Q: The target is an Ssb-like OB fold domain-containing single-stranded DNA binding protein from unclassified Candidatus Bathyarchaeota.

Target sequence: MKKVSLKAEVLEIAKPMLVFTRFGNYATVTNALIADKTGQIKLCLWNEQIDSISIGDTIQIENASISTFRGERQLRIGKKGILHSVESMIAN

Starting nanobody, numbered sequentially along the chain: QVQLVESGGGLVQAGGSLRLSCAASGSISRFLLVGWYRQAPGKQRELVAAIIKDTIKDYADSVKGRFTLSRDNAKNTVYLQMNSLKPEDTAVYYCNVMRSRQYWGQGTQVTVSS

Folding the sequences together gives this model.
């Protein structure tokens, strides 16, 4: 499985959906559309990850996995992955 | 932020009943899910009962017919009525609510003796 790291801007965050997982619990999931100067990609966010970013943020992603769903590439942040907002002051 | 406080746990003999309450703090405009999970020592936490989108009730098979989940929206409180308790119902019971984020209580111990 390929792992990627990138910095990108959050363009959109879809309304979260409730799903029942194979581990016997409910979770929330959504996609964010993120972009850098080379293109756009969807980022799959789970639970508290959804609240950790906002539209317009610059985010740093490390050790994310790439997958394809219905012909679209998307990123997923697993156990070893890192997601955080990079604070941007004056250069916004 | 939502704080959840469980109450109503304790020691009860098999065949007995308990009513658990979970009081939520703060202003909560929408919950996608409100419910209860439980965890016995050495076991994974498991769903006990949930109300989904205000209408769908989902119960674990092991508690169907014995437990009843309800909510009082005016009091921001969720109730779990537990009847015909069995020793295997012994666990820490956790209140859970979900929107885009999950919130959990600290748990209340239920111990059912034979």
């Amino acid at each position: 499985m390929k792992k990627v790291s990138l910095k990108a801007e959050v363009l959109e965050i879809a309304k979260p959906m409730l799903v029942f997982t194979r581990f016997g619990n409910y979770a929330t999931v959504t996609n964010a559309l993120i972009a850098d100067k080379t293109g756009q990609i969807k980022l799959c966010l789970w639970n508290e990850q959804i609240d950790s970013i906002s539209i317009g943020d610059t985010i740093q992603i490390e050790n994310a996995s790439i997958s394809t769903f219905r012909g679209e590439r998307q990123l997923r942040i697993g156990k070893k992955g890192i997601l955080h907002s990079v604070e941007s002051m004056i250069a916004n | 932020q939502v704080q959840l406080v469980e109450s109503g746990g304790g020691l009860v003999q098999a065949g007995g009943s308990l009513r658990l309450s979970c009081a939520a703090s703060g202003s909560i405009s929408r919950f996608l899910l409100v419910g209860w999970y439980r965890q016995a020592p050495g076991k994974q936490r498991e769903l006990v009962a949930a109300i989904i989108k205000d209408t769908i009730k989902d119960y674990a098979d092991s508690v169907k017919g014995r437990f009843t989940l309800s909510r009082d929206n005016a009091k921001n409180t969720v109730y779990l009525q537990m009847n015909s308790l069995k020793p295997e119902d012994t666990a820490v019971y956790y209140c859970n609510v979900m929107r885009s984020r999950q919130y959990w209580g600290q748990g209340t111990q239920v111990t059912v003796s034979s």

All structures and outcomes here are computed predictions, not measurements.

In the first trial, is D58L/R101Y/Q102P likely to gain or lose affinity?

A: It is likely to lose affinity. The binder's Asp58 hydrogen-bonds to target Tyr26, its Arg101 forms a salt bridge with target Asp51, and its Gln102 only grazes the surface. Leucine cannot make that hydrogen bond, nor tyrosine that salt bridge, but the variant's placement is too uncertain to show what matters.

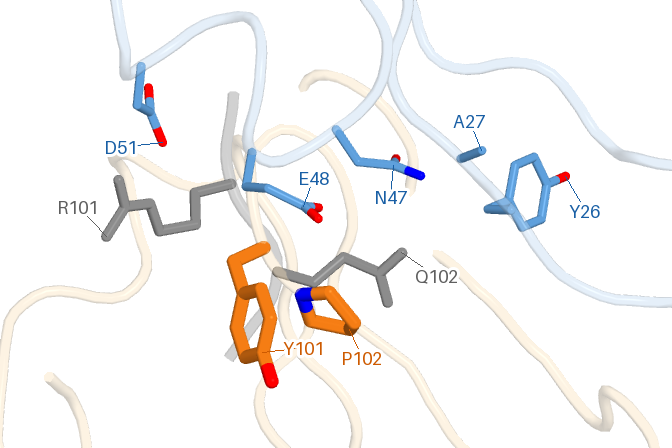
R101Y and Q102P near target Tyr26, Asn47 and Asp51, with old side chains gray, new ones orange and target residues blue. In every panel, a dashed line is a polar contact in that particular model; the description keeps to bonds found in a majority of the models.

Q: Is I52T/R99Y/Q102E bad news for binding?

A: Yes, predicted binding suffers. The binder's Ile52, in CDR2, rests against target Tyr26, while its Arg99 and Gln102 in CDR3 make only glancing contact. Threonine may offer the ring too little hydrophobic surface, though no reliable complex emerges to check this.

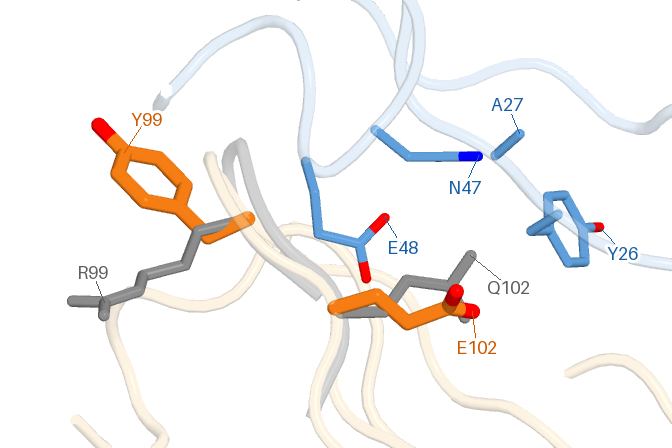
Q102E and R99Y, overlaid on the earlier design's pose, near target Tyr26, Ala27, Asn47 and Glu48.

Q: Does D58S/R101Y damage binding?

A: It does, by prediction. The binder again gives up Asp58 and Arg101, the partners of target Tyr26 and Asp51. Both replacements carry hydroxyls, but with the binding geometry unresolved, there is no telling whether either finds a partner.

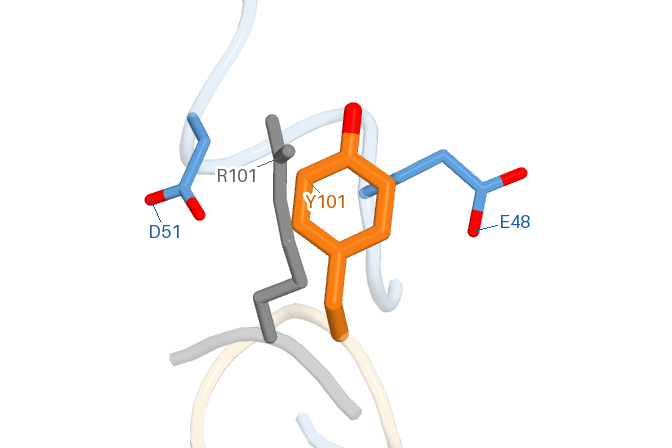
R101Y beside target Glu48 and Asp51.

Q: Imagine the starting design with only L33Y/S100R. How would its affinity compare?

A: Predicted affinity is lower. The binder's Leu33, in CDR1, lies against target Leu18 and Tyr26. Its Ser100 touches target Pro16 and hydrogen-bonds to Asp51 and, through its backbone, Thr28. Arginine may crowd that spot, but the variant cannot be placed with confidence.

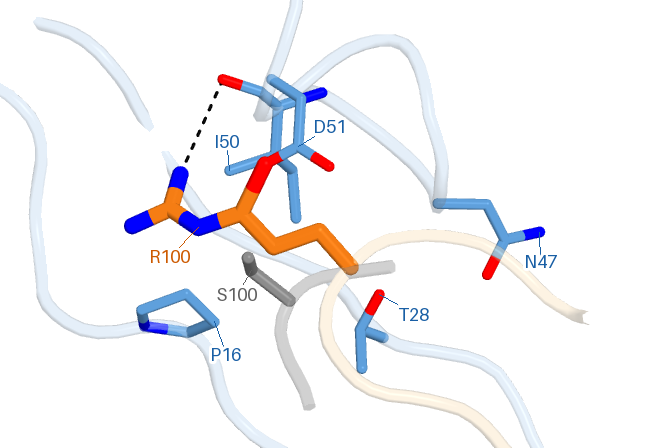
S100R among target Pro16, Thr28, Ile50 and Asp51.

Q: Is R30K/K53R/R101G likely to gain or lose affinity?

A: A loss is likely. The binder's Arg30 and Lys53 have no lasting target contact, and both changes keep the charge. Suspicion therefore falls on Gly101, which has no side chain to offer target Asp51, though no dependable structure supports that inference.

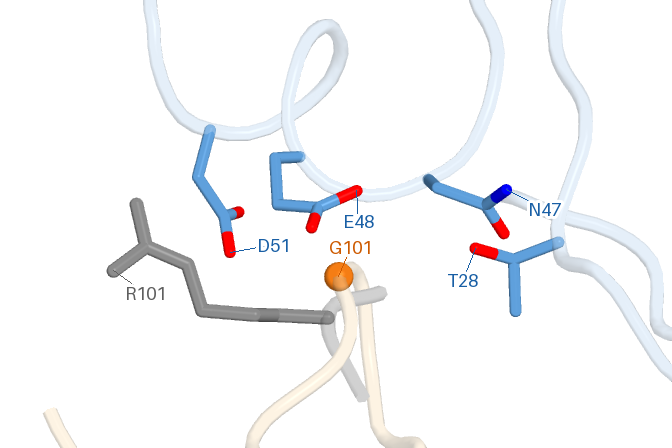
R101G near target Thr28, Asn47, Glu48 and Asp51.

Q: Is L33W/Q102Y bad news?

A: Yes, modelled binding weakens. Tryptophan is much bulkier than the binder's Leu33, which sits against target Leu18 and Tyr26, and tyrosine puts a ring where Gln102 merely skims the target. Either might fit poorly; how the variant docks is unclear.

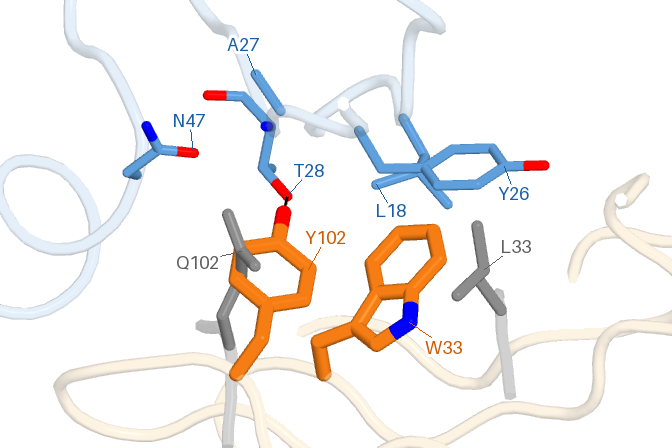
Q102Y and L33W near target Leu18, Tyr26 and Asn47.

Q: Does L33V/S100V/Q102Y harm binding?

A: It does; binding is expected to suffer. At binder position 33, valine has less reach toward target Leu18 and Tyr26, and at 100 it lacks the hydroxyl that can bond to target Asp51. Without a trustworthy pose, neither effect can be separated from that of Tyr102.

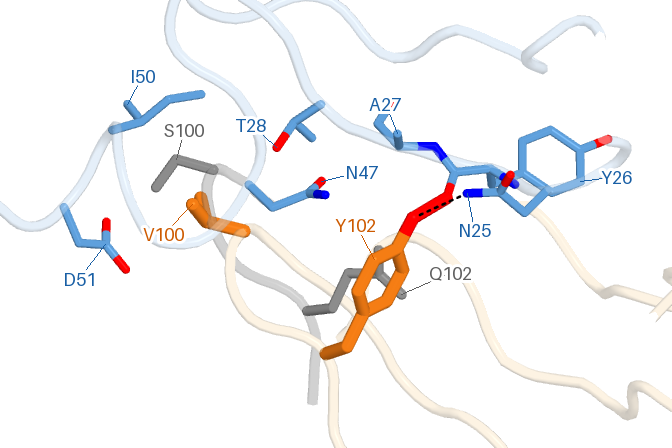
S100V and Q102Y near target Tyr26, Thr28, Asn47 and Asp51.

Q: How would a version differing only by L32V/D58L/S100R compare?

A: Its computed affinity is lower. The changes shorten the binder's Leu32, which touches target Leu18, remove the Asp58 side chain that bonds to target Tyr26, and enlarge binder residue 100. The new contacts cannot be modelled reliably, so the cause stays open.

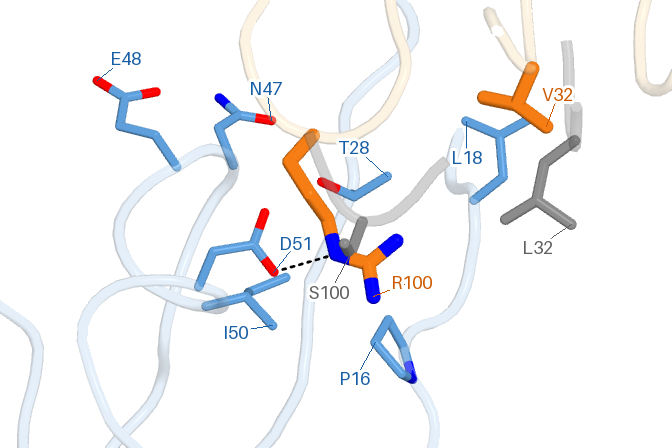
S100R and L32V near target Pro16, Leu18, Thr28 and Asp51.

Q: Would L33P/R101L gain or lose affinity?

A: It would probably lose, leaving the starting design as the best design so far. Proline could distort the binder's CDR1 where Leu33 meets target Leu18 and Tyr26, and Leu101 offers no polar side chain to target Asp51. Both are inferences, as no convincing complex is predicted.

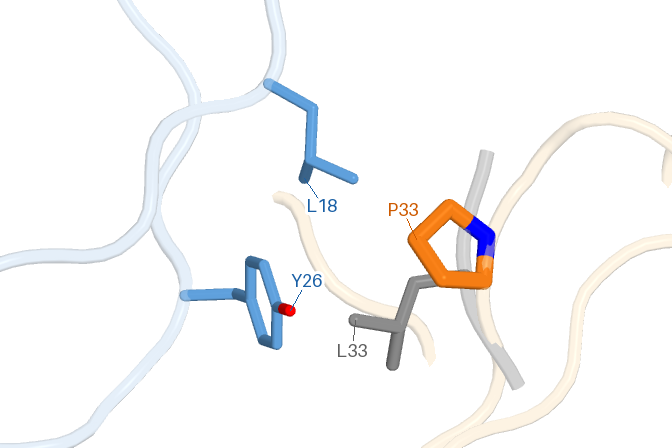
L33P, overlaid on the earlier design's pose, beside target Leu18 and Tyr26.

Q: Is I52L/R101S bad news for binding?

A: No, it is good news: predicted binding rises, and both changes carry forward. The binder's Leu52 keeps isoleucine's contact with target Tyr26 and also reaches Leu18, plausibly because it branches farther from the backbone. Its Ser101 trades the salt bridge for a hydrogen bond to the same target Asp51. A positive charge there thus appears dispensable, though the gain belongs to the pair.

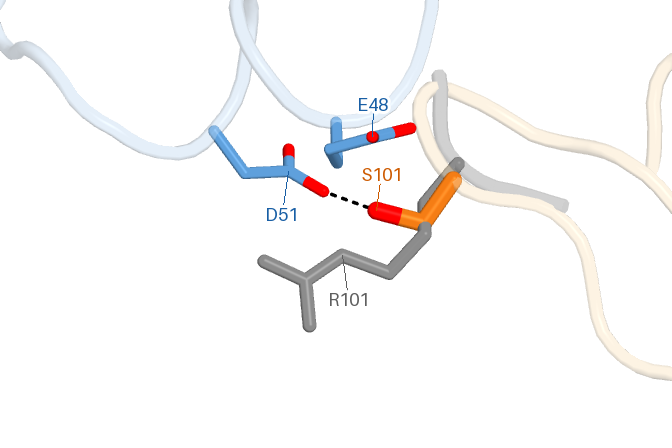
R101S beside target Glu48 and Asp51.

Q: Does L32I/S100G damage binding?

A: It doesn't; modelled binding improves, and this becomes the best design so far. The binder's Leu32 by now touches target Pro16 and Leu18, and isoleucine adds Thr28. Its Gly100 gives up serine's contacts with target Ile50 and Asp51 but keeps the backbone hydrogen bond to Thr28. Binder Met98 also loses touch with target Leu18. Broader packing at 32, or a more adaptable CDR3, may outweigh those losses.

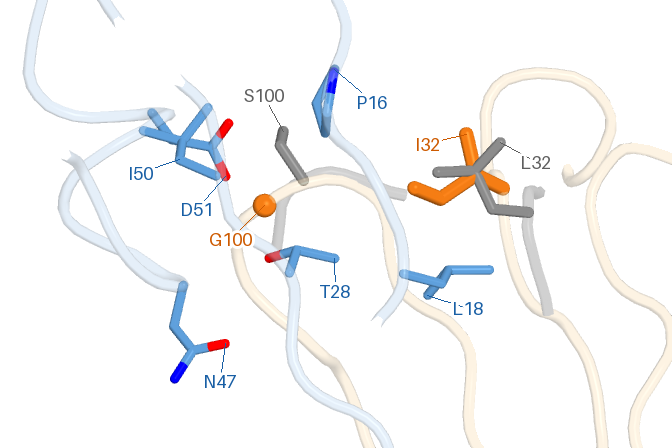
S100G and L32I near target Pro16, Leu18, Thr28, Ile50 and Asp51.

Q: Imagine adding only I32L/R99Y/G100K to that design. How does affinity compare?

A: It is predicted to be much lower. The binder's Leu32 holds only target Leu18, dropping Pro16 and Thr28. Its Tyr99 settles against target Pro16, and its Lys100 reaches Ile50 while keeping the backbone bond to Thr28. Larger CDR3 side chains may disturb the close fit of CDR1, although the contacts do not fully explain so large a fall.

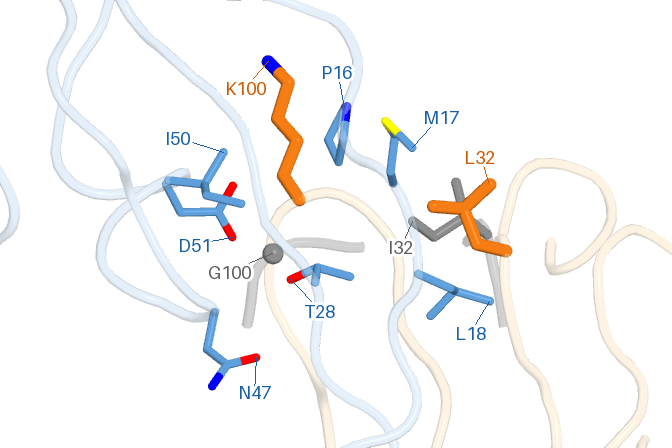
G100K and I32L near target Pro16, Leu18, Thr28 and Ile50.

Q: Is I32R/G100D likely to gain or lose affinity?

A: It is likely to lose a great deal. Arginine brings a charge to where the binder's Ile32 meets a largely nonpolar patch of target Pro16, Leu18 and Thr28. Aspartate replaces the binder's backbone-bonded Gly100 close to target Asp51, inviting repulsion. Both are plausible liabilities, but the pose is uncertain.

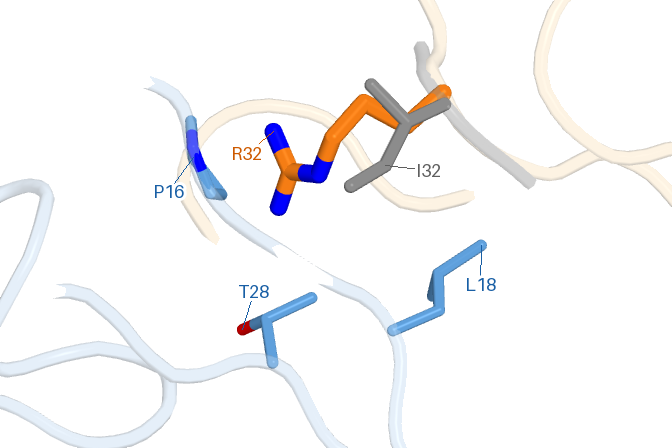
I32R, overlaid on the earlier design's pose, beside target Pro16, Leu18 and Thr28.

Q: Is L33I/L52I/R99G bad news?

A: Yes, computed binding suffers badly. The binder's Leu33 and Leu52 both lie against target Leu18 and Tyr26. Isoleucine is similarly hydrophobic but branches earlier, so shape may matter. Gly99 could also loosen the binder's CDR3, even though Arg99 hardly contacts the target. No credible pose is available to decide between these.

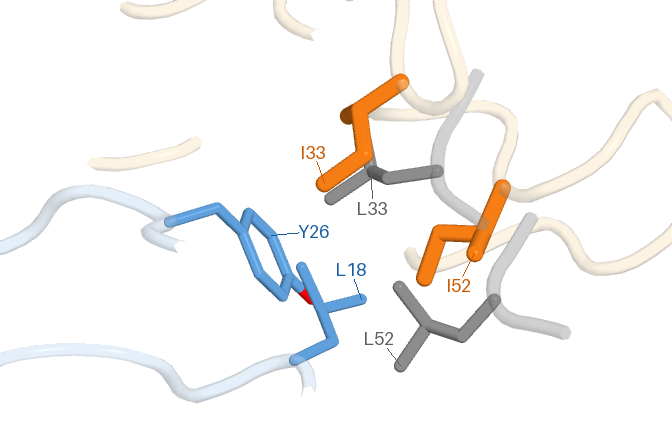
L33I and L52I beside target Leu18 and Tyr26.

Q: Does L33F/K53N/D54Q hurt binding?

A: It doesn't; predicted binding improves, and all three changes are kept. The binder's Phe33 meets the same target Leu18 and Tyr26 as leucine, and its flat, nonpolar ring may cover them more fully. In CDR2, Asn53 just brushes target Leu18, where lysine had no lasting contact, and residue 54 stays clear. Phe33 is the natural explanation, but it is never tested alone.

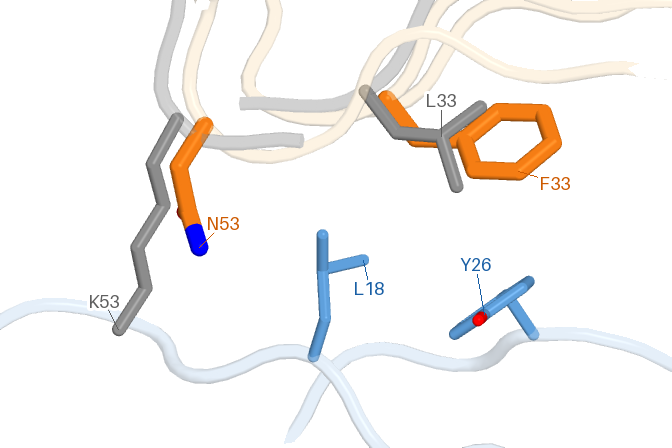
L33F and K53N beside target Leu18 and Tyr26.

Q: How would the best design so far compare if it carried R99Y/G100R/S101K?

A: Its expected affinity would be far lower. The binder's Tyr99 gains target Pro16, and its Arg100 gains Ile50 and a salt bridge with Asp51. However, the backbone bond from position 100 to target Thr28 disappears. Binder Lys101 keeps only a backbone bond to target Asp51, losing serine's other hydrogen bond and its Glu48 contact, and binder Ile32 leaves target Thr28. The new salt bridge apparently cannot repay the disrupted fit.

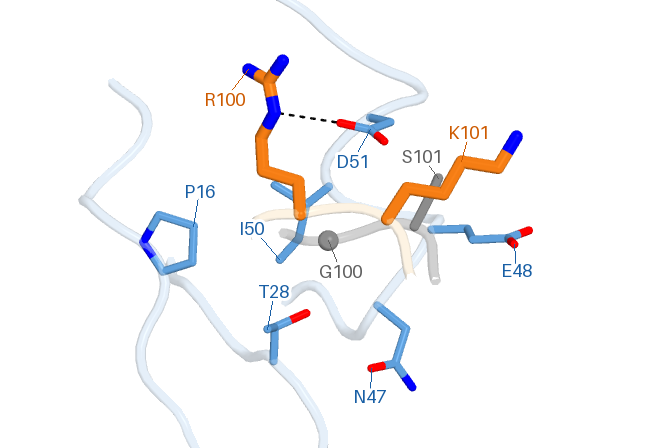
G100R and S101K near target Thr28, Glu48, Ile50 and Asp51.

Q: Is F33Y/L52D/G100E likely to gain or lose affinity?

A: A large loss is likely. The binder's Phe33 and Leu52 cover target Leu18 and Tyr26, where an added hydroxyl and a carboxylate could be costly to bury. Glutamate replaces the binder's Gly100 near the acidic target Asp51. This is chemical reasoning only, since the variant has no well-defined binding mode.

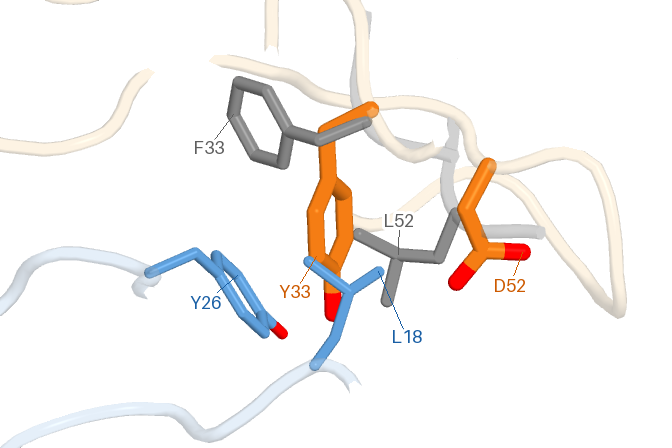
F33Y and L52D, overlaid on the earlier design's pose, beside target Leu18 and Tyr26.

Q: Is N53A/G100P/S101T bad news for binding?

A: Yes, modelled binding falls. The binder's Ala53 brushes target Leu18 as asparagine did, and its Thr101 preserves serine's contacts with target Glu48 and Asp51. Its Pro100 keeps the backbone bond to target Thr28 and adds packing against Pro16, Thr28 and Ile50, while binder Ile32 loses Pro16. Proline may stiffen the loop or displace Ile32, but the contacts alone give no clear reason.

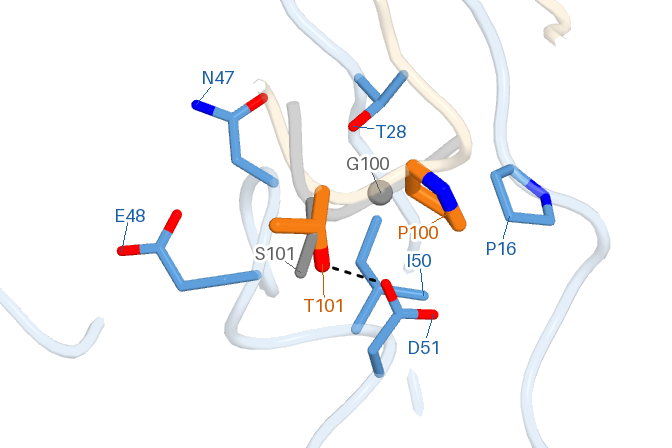
G100P and S101T near target Pro16, Thr28, Glu48, Ile50 and Asp51.

Q: Does V34L/I56E/M98A damage binding?

A: It doesn't; predicted binding improves, and the changes are kept. Binder positions 34 and 56 make no lasting target contact before or after. The binder's Met98 lies against target Tyr26, Ala27 and Thr28, whereas alanine only grazes Thr28. Meanwhile, binder Ile32 gains target Met17, and binder Gln102 gains hydrogen bonds to target Asn47 and the Tyr26 backbone. Removing methionine's bulk may let these neighbors settle closer, though the other two changes could contribute indirectly.

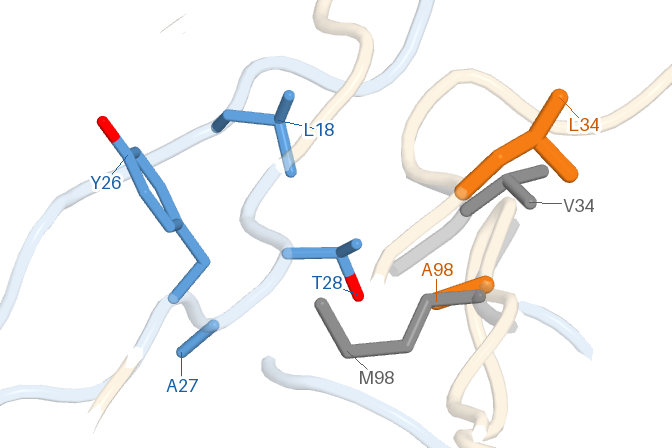
M98A and V34L near target Leu18, Tyr26, Ala27 and Thr28.

Q: Which design is best overall?

A: This last one, which combines I52L/R101S, L32I/S100G, L33F/K53N/D54Q and V34L/I56E/M98A. It is predicted to bind far better than the start, and its interface is modelled with confidence.

Final sequence: QVQLVESGGGLVQAGGSLRLSCAASGSISRFIFLGWYRQAPGKQRELVAAILNQTEKDYADSVKGRFTLSRDNAKNTVYLQMNSLKPEDTAVYYCNVARGSQYWGQGTQVTVSS

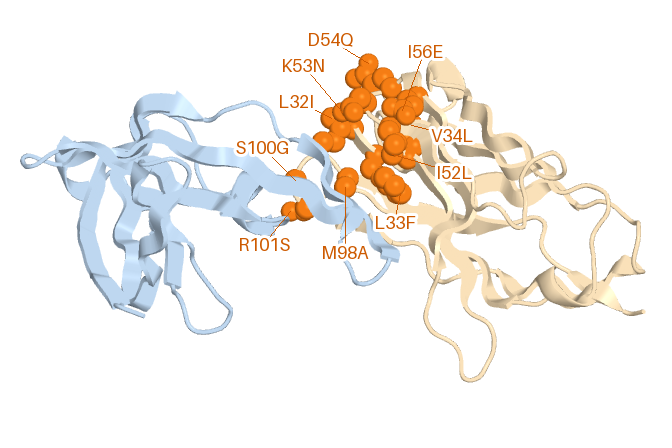
The whole final complex, with the target pale blue, the binder pale orange and side chains that differ from the start as orange spheres.

Q: What does this target want from a binder?

A: The predictions favor well-shaped hydrophobic cover for target Leu18 and Tyr26, supplied by the binder's Phe33 and Leu52, with its Ile32 spanning target Pro16, Met17, Leu18 and Thr28. Target Tyr26 is a hub: it also meets the binder's framework Leu47, takes a hydrogen bond from Asp58, and bonds through its backbone to binder Tyr37 and Gln102.

In CDR3, they favor small residues and well-placed hydrogen bonds. The binder's Ala98 appears to leave room, Gly100 bonds through its backbone to target Thr28, Ser101 bonds to target Asp51 while touching Glu48, and Gln102 reaches target Asn47. Binder Arg99 rests on target Pro16.

Because every trial combines changes, the cautions are tentative. The predictions disfavor charged or polar replacements at binder positions 32, 33 and 52, bulky, charged or rigid residues at 100, and replacing Asp58, Arg99 or Gln102. They also give no reason to chase a salt bridge with target Asp51 at the expense of the surrounding fit.